Engineer: The target is a ChrB C-terminal domain-containing protein from unclassified Candidatus Rokubacteria.

Target sequence: MRPASPAPAPPAPLGALRGRRWVTRPRPHVDRIASAWLIKRFVDPDAEFLFAPAEALPPDAIPFDVLGAELSHAGADCTFETLLRRAGLGDRRLAALAEIVHAADLRDDKYQREEARGLDVALRGLLAVTKDDHEVLATGMRLFDGLYATLGGAR

Starting minibinder: QAREYFRRALKIYDLMSGQGSARAARELFSAEEIEELIAYFRAEGSPASLRIAEFLERALEVVRAR

This is the structural model for those sequences.
């Protein structure tokens, strides 16, 4: 028996979704925390987040940053970048944030963002002291709220 | 078999995102192993498998570049 396929990603653009369940892998790092933040703030304000292993995803949840899912790493892009593109958002602050997340997650030297190393370290520390992944998301989303606000000042 | 190939691809995915680094993937997987996985997922042919193959093609580029 083949394992069930992941639920298909919604059609682009993503901006009309309401109250969906979204699933990713446990112990989220920078890309998944940023992706959940983007989903909750710009895509689905009533999003519910779940964590499950890639082999046993709930069939009615939208997967993100899971191997084989549409809303995942694509080409040279991290999941946050894929989501940003699929959401059709042209916000310059989100573009800058995408560079920071890319640099922190992929570490491929494509972007020179001073924020990236510190963000990576802080979020790994958050994971190390927080066992509940829902608490990791809640705290991490507040950090991304703050980072987004700072990027709006163009400083 | 299918589970084993998926598990190998998942390990590469985790190493190439936040969990590790492209250098770690390069040290643990040869280009030949990645090519084998690509062939498997392309032959399997589902939309999810084709996305896995595309990701692995990116991983292969990274492994070969250094």
């Amino acid at each position: 028996m083949r394992p069930a396929s992941p639920a298909p990603a919604p059609p682009a653009p993503l901006g009309a979704l309401r109250g969906r369940r979204w699933v990713t892998r446990p112990r989220p790092h920078v890309d998944r925390i940023a992706s959940a933040w983007l989903i909750k703030r710009f895509v689905d304000p009533d999003a519910e987040f779940l964590f499950a292993p890639a082999e046993a995803l709930p069939p009615d949840a939208i997967p993100f940053d899971v191997l084989g899912a549409e809303l995942s790493h694509a080409g040279a892009d991290c999941t946050f970048e894929t989501l940003l593109r699929r959401a059709g958002l042209g916000d310059r602050r989100l573009a800058a944030l995408a560079e920071i997340v890319h640099a922190a997650d992929l570490r491929d030297d494509k972007y020179q963002r001073e924020e990236a190393r510190g963000l990576d370290v802080a979020l790994r520390g958050l994971l190390a002291v927080t066992k509940d992944d829902h608490e990791v998301l809640a705290t991490g989303m507040r950090l991304f709220d703050g980072l987004y606000a700072t990027l709006g000042g163009a400083r | 078999q299918a589970r084993e190939y998926f598990r190998r691809a998942l390990k590469i995915y985790d190493l190439m995102s936040g969990q590790g680094s492209a250098r770690a993937a390069r040290e643990l997987f040869s280009a030949e192993e990645i090519e084998e996985l690509i062939a498997y997922f392309r032959a399997e042919g589902s939309p999810a498998s084709l996305r896995i193959a595309e990701f692995l093609e990116r991983a292969l580029e990274v492994v070969r570049a250094r």

Analyst: All structures and binding effects here come from computation, not measurement.

Engineer: The first trial is K11E/F55H. Binder K11, in helix 1, has no lasting target contact, and F55, in helix 4, grazes target L67. What happens?

Analyst: Predicted affinity is essentially unchanged, so the starting design remains the current lead. E11 stays clear of the target, and H55 only brushes its L67 and H73. Neither original side chain seems to contribute much.

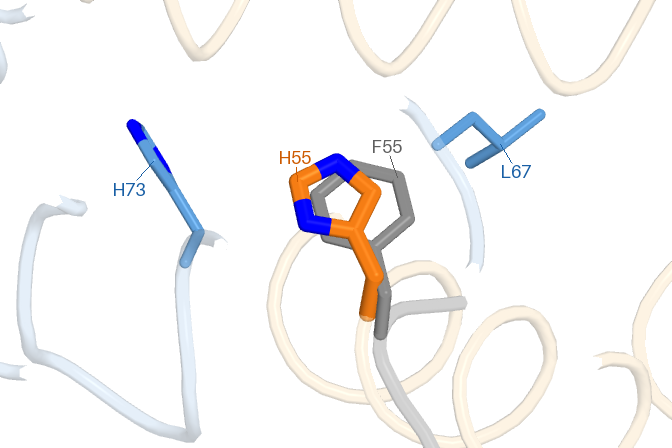
F55H near target L67 and H73, with the old side chain in gray, the new one in orange and target residues in blue. These views use one predicted model apiece and draw its polar contacts as dashes; the discussion ignores those that don't recur across predictions.

Engineer: What about Q19D/R51Q? Binder loop residue Q19 skims target H29, R32 and R124. R51, in helix 4, lies along target G68, A69 and E70 and hydrogen-bonds to the G68 backbone.

Analyst: The pair is predicted to impair binding and is dropped. The variant has no reliable placement on the target. Glutamine may be too short to cover that loop as arginine does, but D19 could also be responsible.

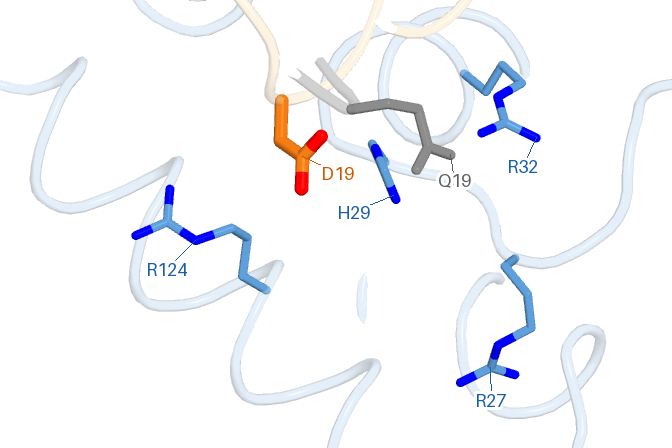
Q19D with target R27, H29, R32 and R124.

Engineer: Next is L10A/Y13L/R51N/I52M. Binder L10 rests on target A54 and L67, while I52 and R51 meet the target's G68 loop. Y13 contacts target R25, D65, L67 and H73, hydrogen-bonding to D65 and the H73 backbone.

Analyst: This scores far below the current lead, and its binding mode is uncertain. Leucine cannot make the tyrosine's hydrogen bonds, a plausible cost, though four contact residues change together.

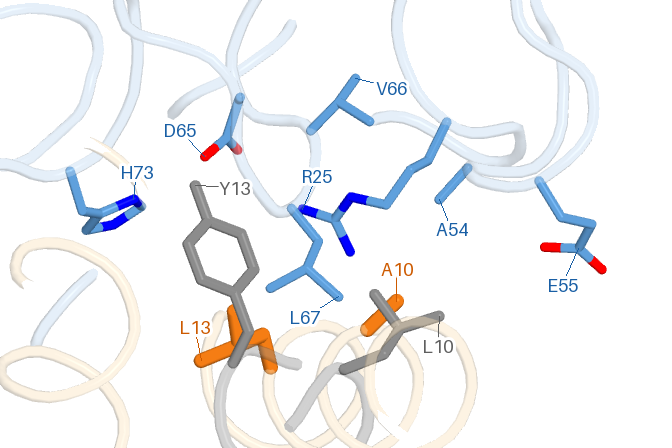
Y13L and L10A with target R25, A54, D65, L67 and H73.

Engineer: And L10E alone, replacing that helix 1 leucine against target A54 and L67?

Analyst: It is predicted to improve binding and becomes the current lead. E10 makes only light contact with target R25, A54 and L67. A negative charge near R25 may be favorable, but no salt bridge appears, so the contacts don't fully explain the gain.

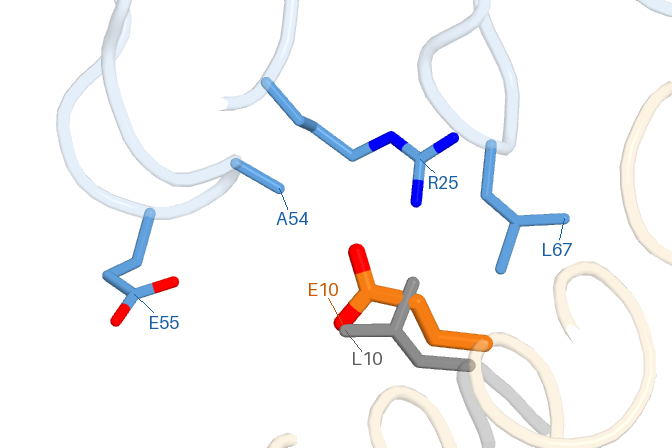
L10E with target R25, A54, E55 and L67.

Engineer: Then F6Y/A48E. Binder F6, in helix 1, sits against target A54 and L67, and A48, in helix 4, just reaches target G68.

Analyst: Together they are predicted to stabilize the complex, and both join the current lead. Y6 keeps the ring contacts and adds a hydrogen bond to the target's L67 backbone. The longer E48 settles against target G68, where the lack of a side chain leaves the backbone accessible. Either could supply the gain.

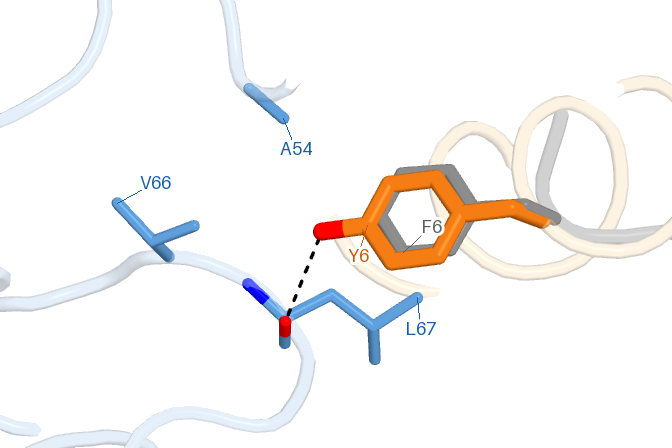
F6Y with target A54, V66 and L67.

Engineer: How does Y6N/M16I fare? Binder Y6 has those ring contacts and that hydrogen bond, while M16, in helix 1, brushes target H73, D105 and L106.

Analyst: Predicted affinity is lower, so neither is kept. N6 only grazes target L67, and I16 lightly meets D105 and L106. Binder E10 and S17 gain contact with target L67 and H73, respectively, but binder G18 loses its backbone-to-backbone bond with target D105. Losing the ring may matter, as may putting a beta-branched residue near the helix end.

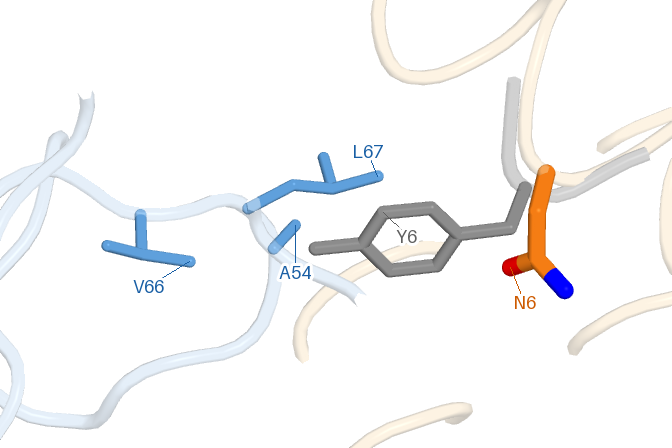
Y6N with target A54, V66 and L67.

Engineer: Consider Y13W/D14Y/M16F/I52N. Binder Y13 bonds to target D65 and H73, and D14 forms a salt bridge with target R25. M16 touches the target lightly, and I52 leans on its L67 and G68.

Analyst: The set is expected to hurt severely and is discarded. With no dependable model of the complex, I can only suspect the combined loss of a hydroxyl, a charge pair and a hydrophobic contact.

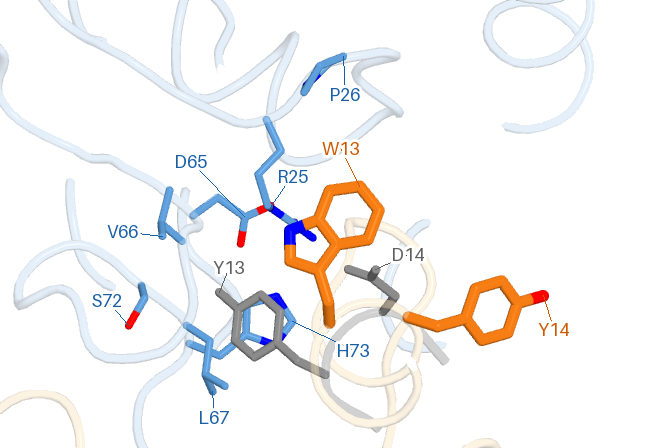
Y13W and D14Y, overlaid on the earlier design's pose, with target R25, D65, L67 and H73.

Engineer: What of S17A/E48A/R51Y/R58E? Binder loop residue S17 skims target H73 and D105. In helix 4, E48 meets target G68, R51 spans G68 to E70, and R58 covers G75 and A76.

Analyst: Predicted affinity is much lower, and the current lead stands. A17 gains contact and a backbone hydrogen bond with target H73, and E58 bonds to the target's G75 backbone but leaves A76. A48 retreats from target G68, while Y51 retains G68 and E70 without the hydrogen bond or A69. Binder G18 also loses its bonds to target D105. These scattered losses probably outweigh the additions.

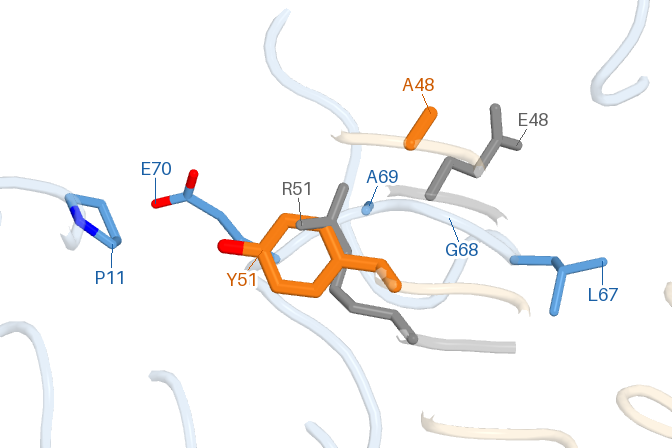
R51Y and E48A with target L67, G68, A69 and E70.

Engineer: And L28E, at a binder helix 2 position with no persistent target contact?

Analyst: It scores level with the current lead and is not adopted. E28 makes no lasting contact either, which likely explains the indifference.

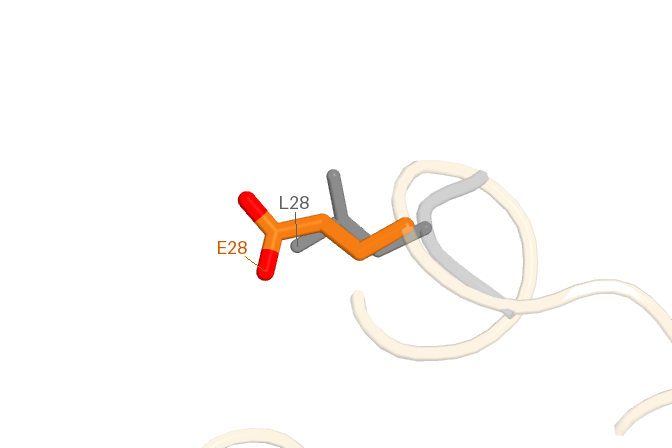
L28E, with no target residue close enough to draw.

Engineer: Now A9E/Y13F/E48L/R51W. Binder A9, in helix 1, grazes target L67. Y13 bonds to target D65 and H73, and E48 and R51 lie against the target's G68 loop.

Analyst: This is predicted to destabilize the complex greatly, so it is set aside. Its position on the target is unresolved. Phenylalanine lacks the hydroxyl for Y13's bonds, and a charge beside hydrophobic target L67 may be costly, but neither effect is isolated.

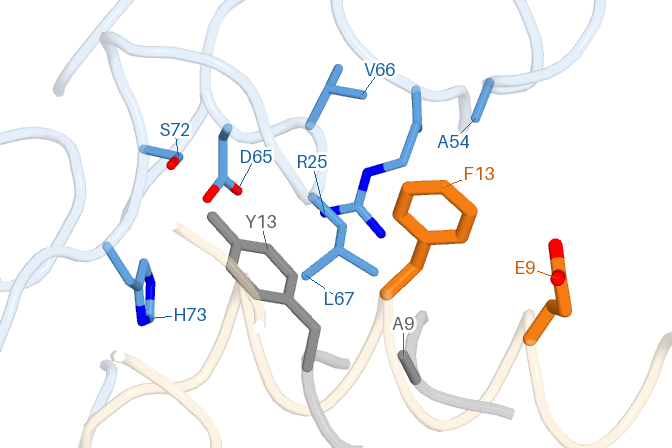
Y13F and A9E, overlaid on the earlier design's pose, with target R25, D65, L67 and H73.

Engineer: What does A22Y do? Binder A22, in helix 2, makes no regular contact with the target.

Analyst: Predicted binding hardly moves, and the current lead is retained. Y22 does reach target D108, but that extra contact apparently adds little by itself.

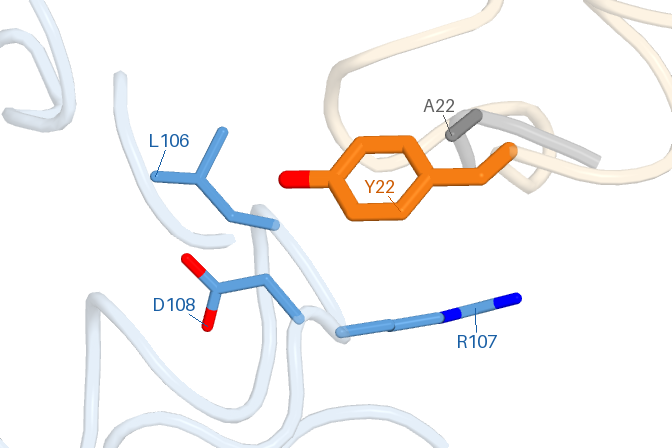
A22Y with target L106, R107 and D108.

Engineer: Next comes M16K/S17K. Both binder residues lightly touch target H73 and D105, and M16 also brushes L106.

Analyst: They are expected to hurt and are not carried forward. K16 stays in faint contact with target D105 and L106, while K17 forms salt bridges with target D65 and D105. Binder E10 and E48 also pair with target R25 and R2, respectively. However, binder G18 loses a hydrogen bond to target D105. The new charge pairs may not repay that loss and the cost of stripping water from lysine.

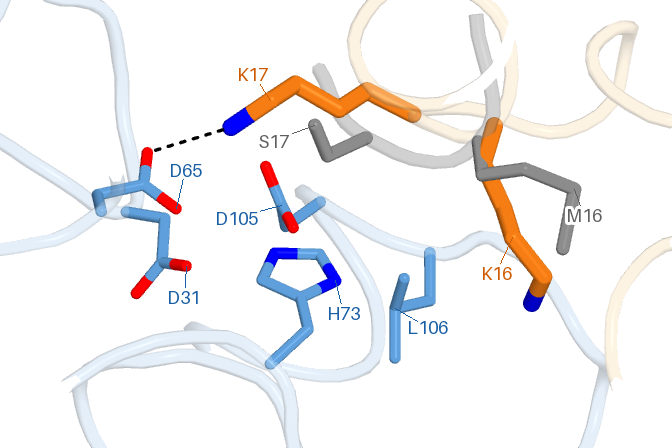
S17K and M16K with target D65, H73, D105 and L106.

Engineer: How about R3E/A9R/Y13W/I52R? Binder R3, in helix 1, has no lasting target contact. A9, Y13 and I52 all border target L67, with Y13 also bonding to D65 and H73.

Analyst: The variant scores far below the current lead and is dropped. No trustworthy arrangement emerges, but two arginines and a tryptophan could crowd the hydrophobic patch around target L67.

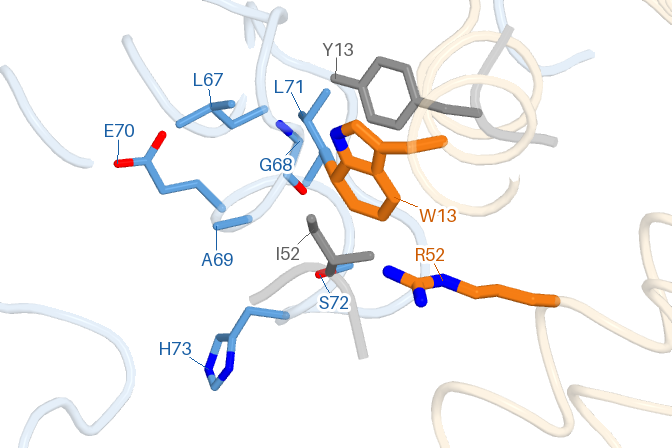
Y13W and I52R with target L67, G68, S72 and H73.

Engineer: And Y6H/A9N? Binder Y6 contacts target A54 and L67 and bonds to the L67 backbone, while A9 just reaches L67.

Analyst: These are predicted to impair binding sharply, so the current lead holds. How the variant would dock is unclear. Both mutations put more polar groups beside target L67, and asparagine also favors helices less than alanine does.

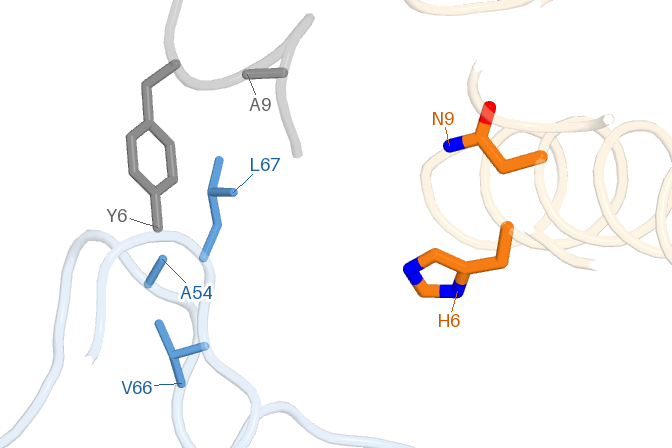
Y6H and A9N, overlaid on the earlier design's pose, with target A54, V66 and L67.

Engineer: Then A22Y/E54D/F55Y/R58Y. Binder A22 and E54, the latter in helix 4, have no steady partners. F55 now rests on target L67, and R58 on G75 and A76.

Analyst: Predicted affinity is higher, and all four enter the current lead. Y22 meets target D108, Y55 shifts to target H73, Y58 covers target G75 and A76, and D54 stays free. Flat rings may suit the histidine and those small residues. Since A22Y alone was neutral, the helix 4 mutations probably matter, though their shares are unknown.

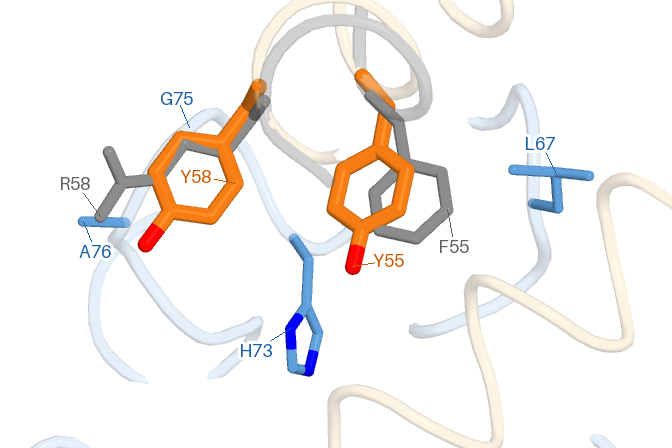
R58Y and F55Y with target L67, H73, G75 and A76.

Engineer: What about Y6F/A24P? Binder Y6 contacts target A54 and L67, with its bond to the L67 backbone. A24, in helix 2, has no stable partner.

Analyst: The pair is predicted to destabilize the complex and is not kept. F6 retains the ring contacts without the bond, and P24 stays off the target. Binder Y22 gains target R107 and Y58 bonds to target D108, but binder G18 loses a bond to target D105. Proline may distort helix 2 and the preceding loop, or the missing hydroxyl may count.

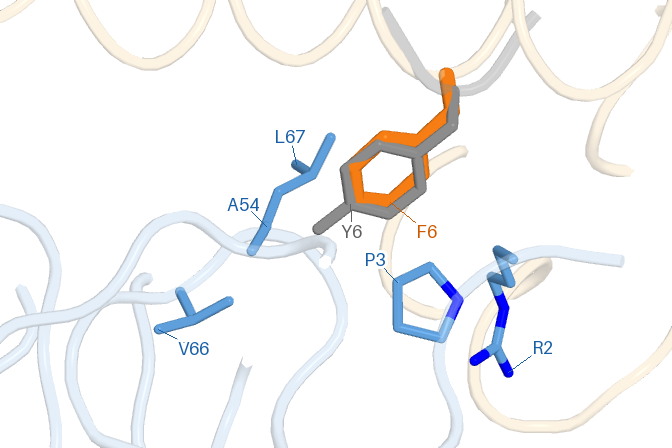
Y6F with target A54, V66 and L67.

Engineer: And Y6F by itself, at that same contact with target A54 and L67?

Analyst: It scores about even with the current lead, which keeps Y6. F6 preserves both ring contacts. Binder G18 gains a backbone hydrogen bond to target R107, and binder R51 loses target A69. The hydroxyl therefore looks dispensable, pointing to A24P in the previous trial and hinting that A48E contributed to the earlier gain.

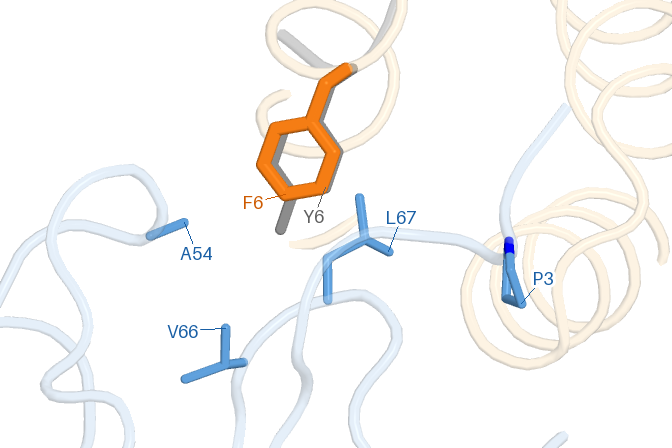
Y6F with target P3, A54, V66 and L67.

Engineer: Which design is best overall?

Analyst: The one carrying F6Y/L10E/A22Y/A48E/E54D/F55Y/R58Y. Its predicted affinity is far higher than the starting design's, and its interface is modelled with confidence.

Final sequence: QAREYYRRAEKIYDLMSGQGSYRAARELFSAEEIEELIAYFRAEGSPESLRIADYLEYALEVVRAR

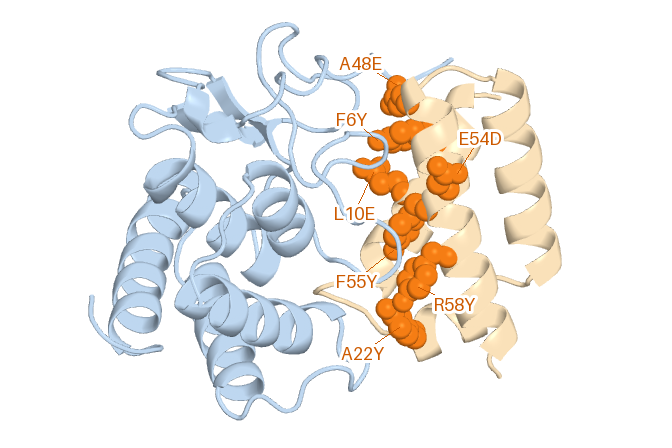
The final complex, with the target in pale blue, the binder in pale orange and side chains that differ from the start as orange spheres.

Engineer: So what does this target want from a binder?

Analyst: The predictions favor hydrophobic cover around target L67, from tyrosine or phenylalanine at binder position 6, together with Y13 and I52. Polar links surround it: binder Y13 to target D65 and H73, D14 to target R25, the G18 backbone to target D105 and R124, and R51 to target G68 and E70. Every variant replacing Y13 or R51 scores lower, although always with other mutations present.

They also favor glutamate over leucine at binder position 10 and, as parts of combinations, E48 against target G68 and tyrosines at 55 and 58 against target H73, G75 and A76. They lean against smaller polar residues at binder position 6, larger polar ones at 9, paired lysines at 16 and 17, and proline at 24. Extra contacts alone are not enough, since each variant seen to lose a bond between binder G18 and target D105 scores lower despite gains elsewhere.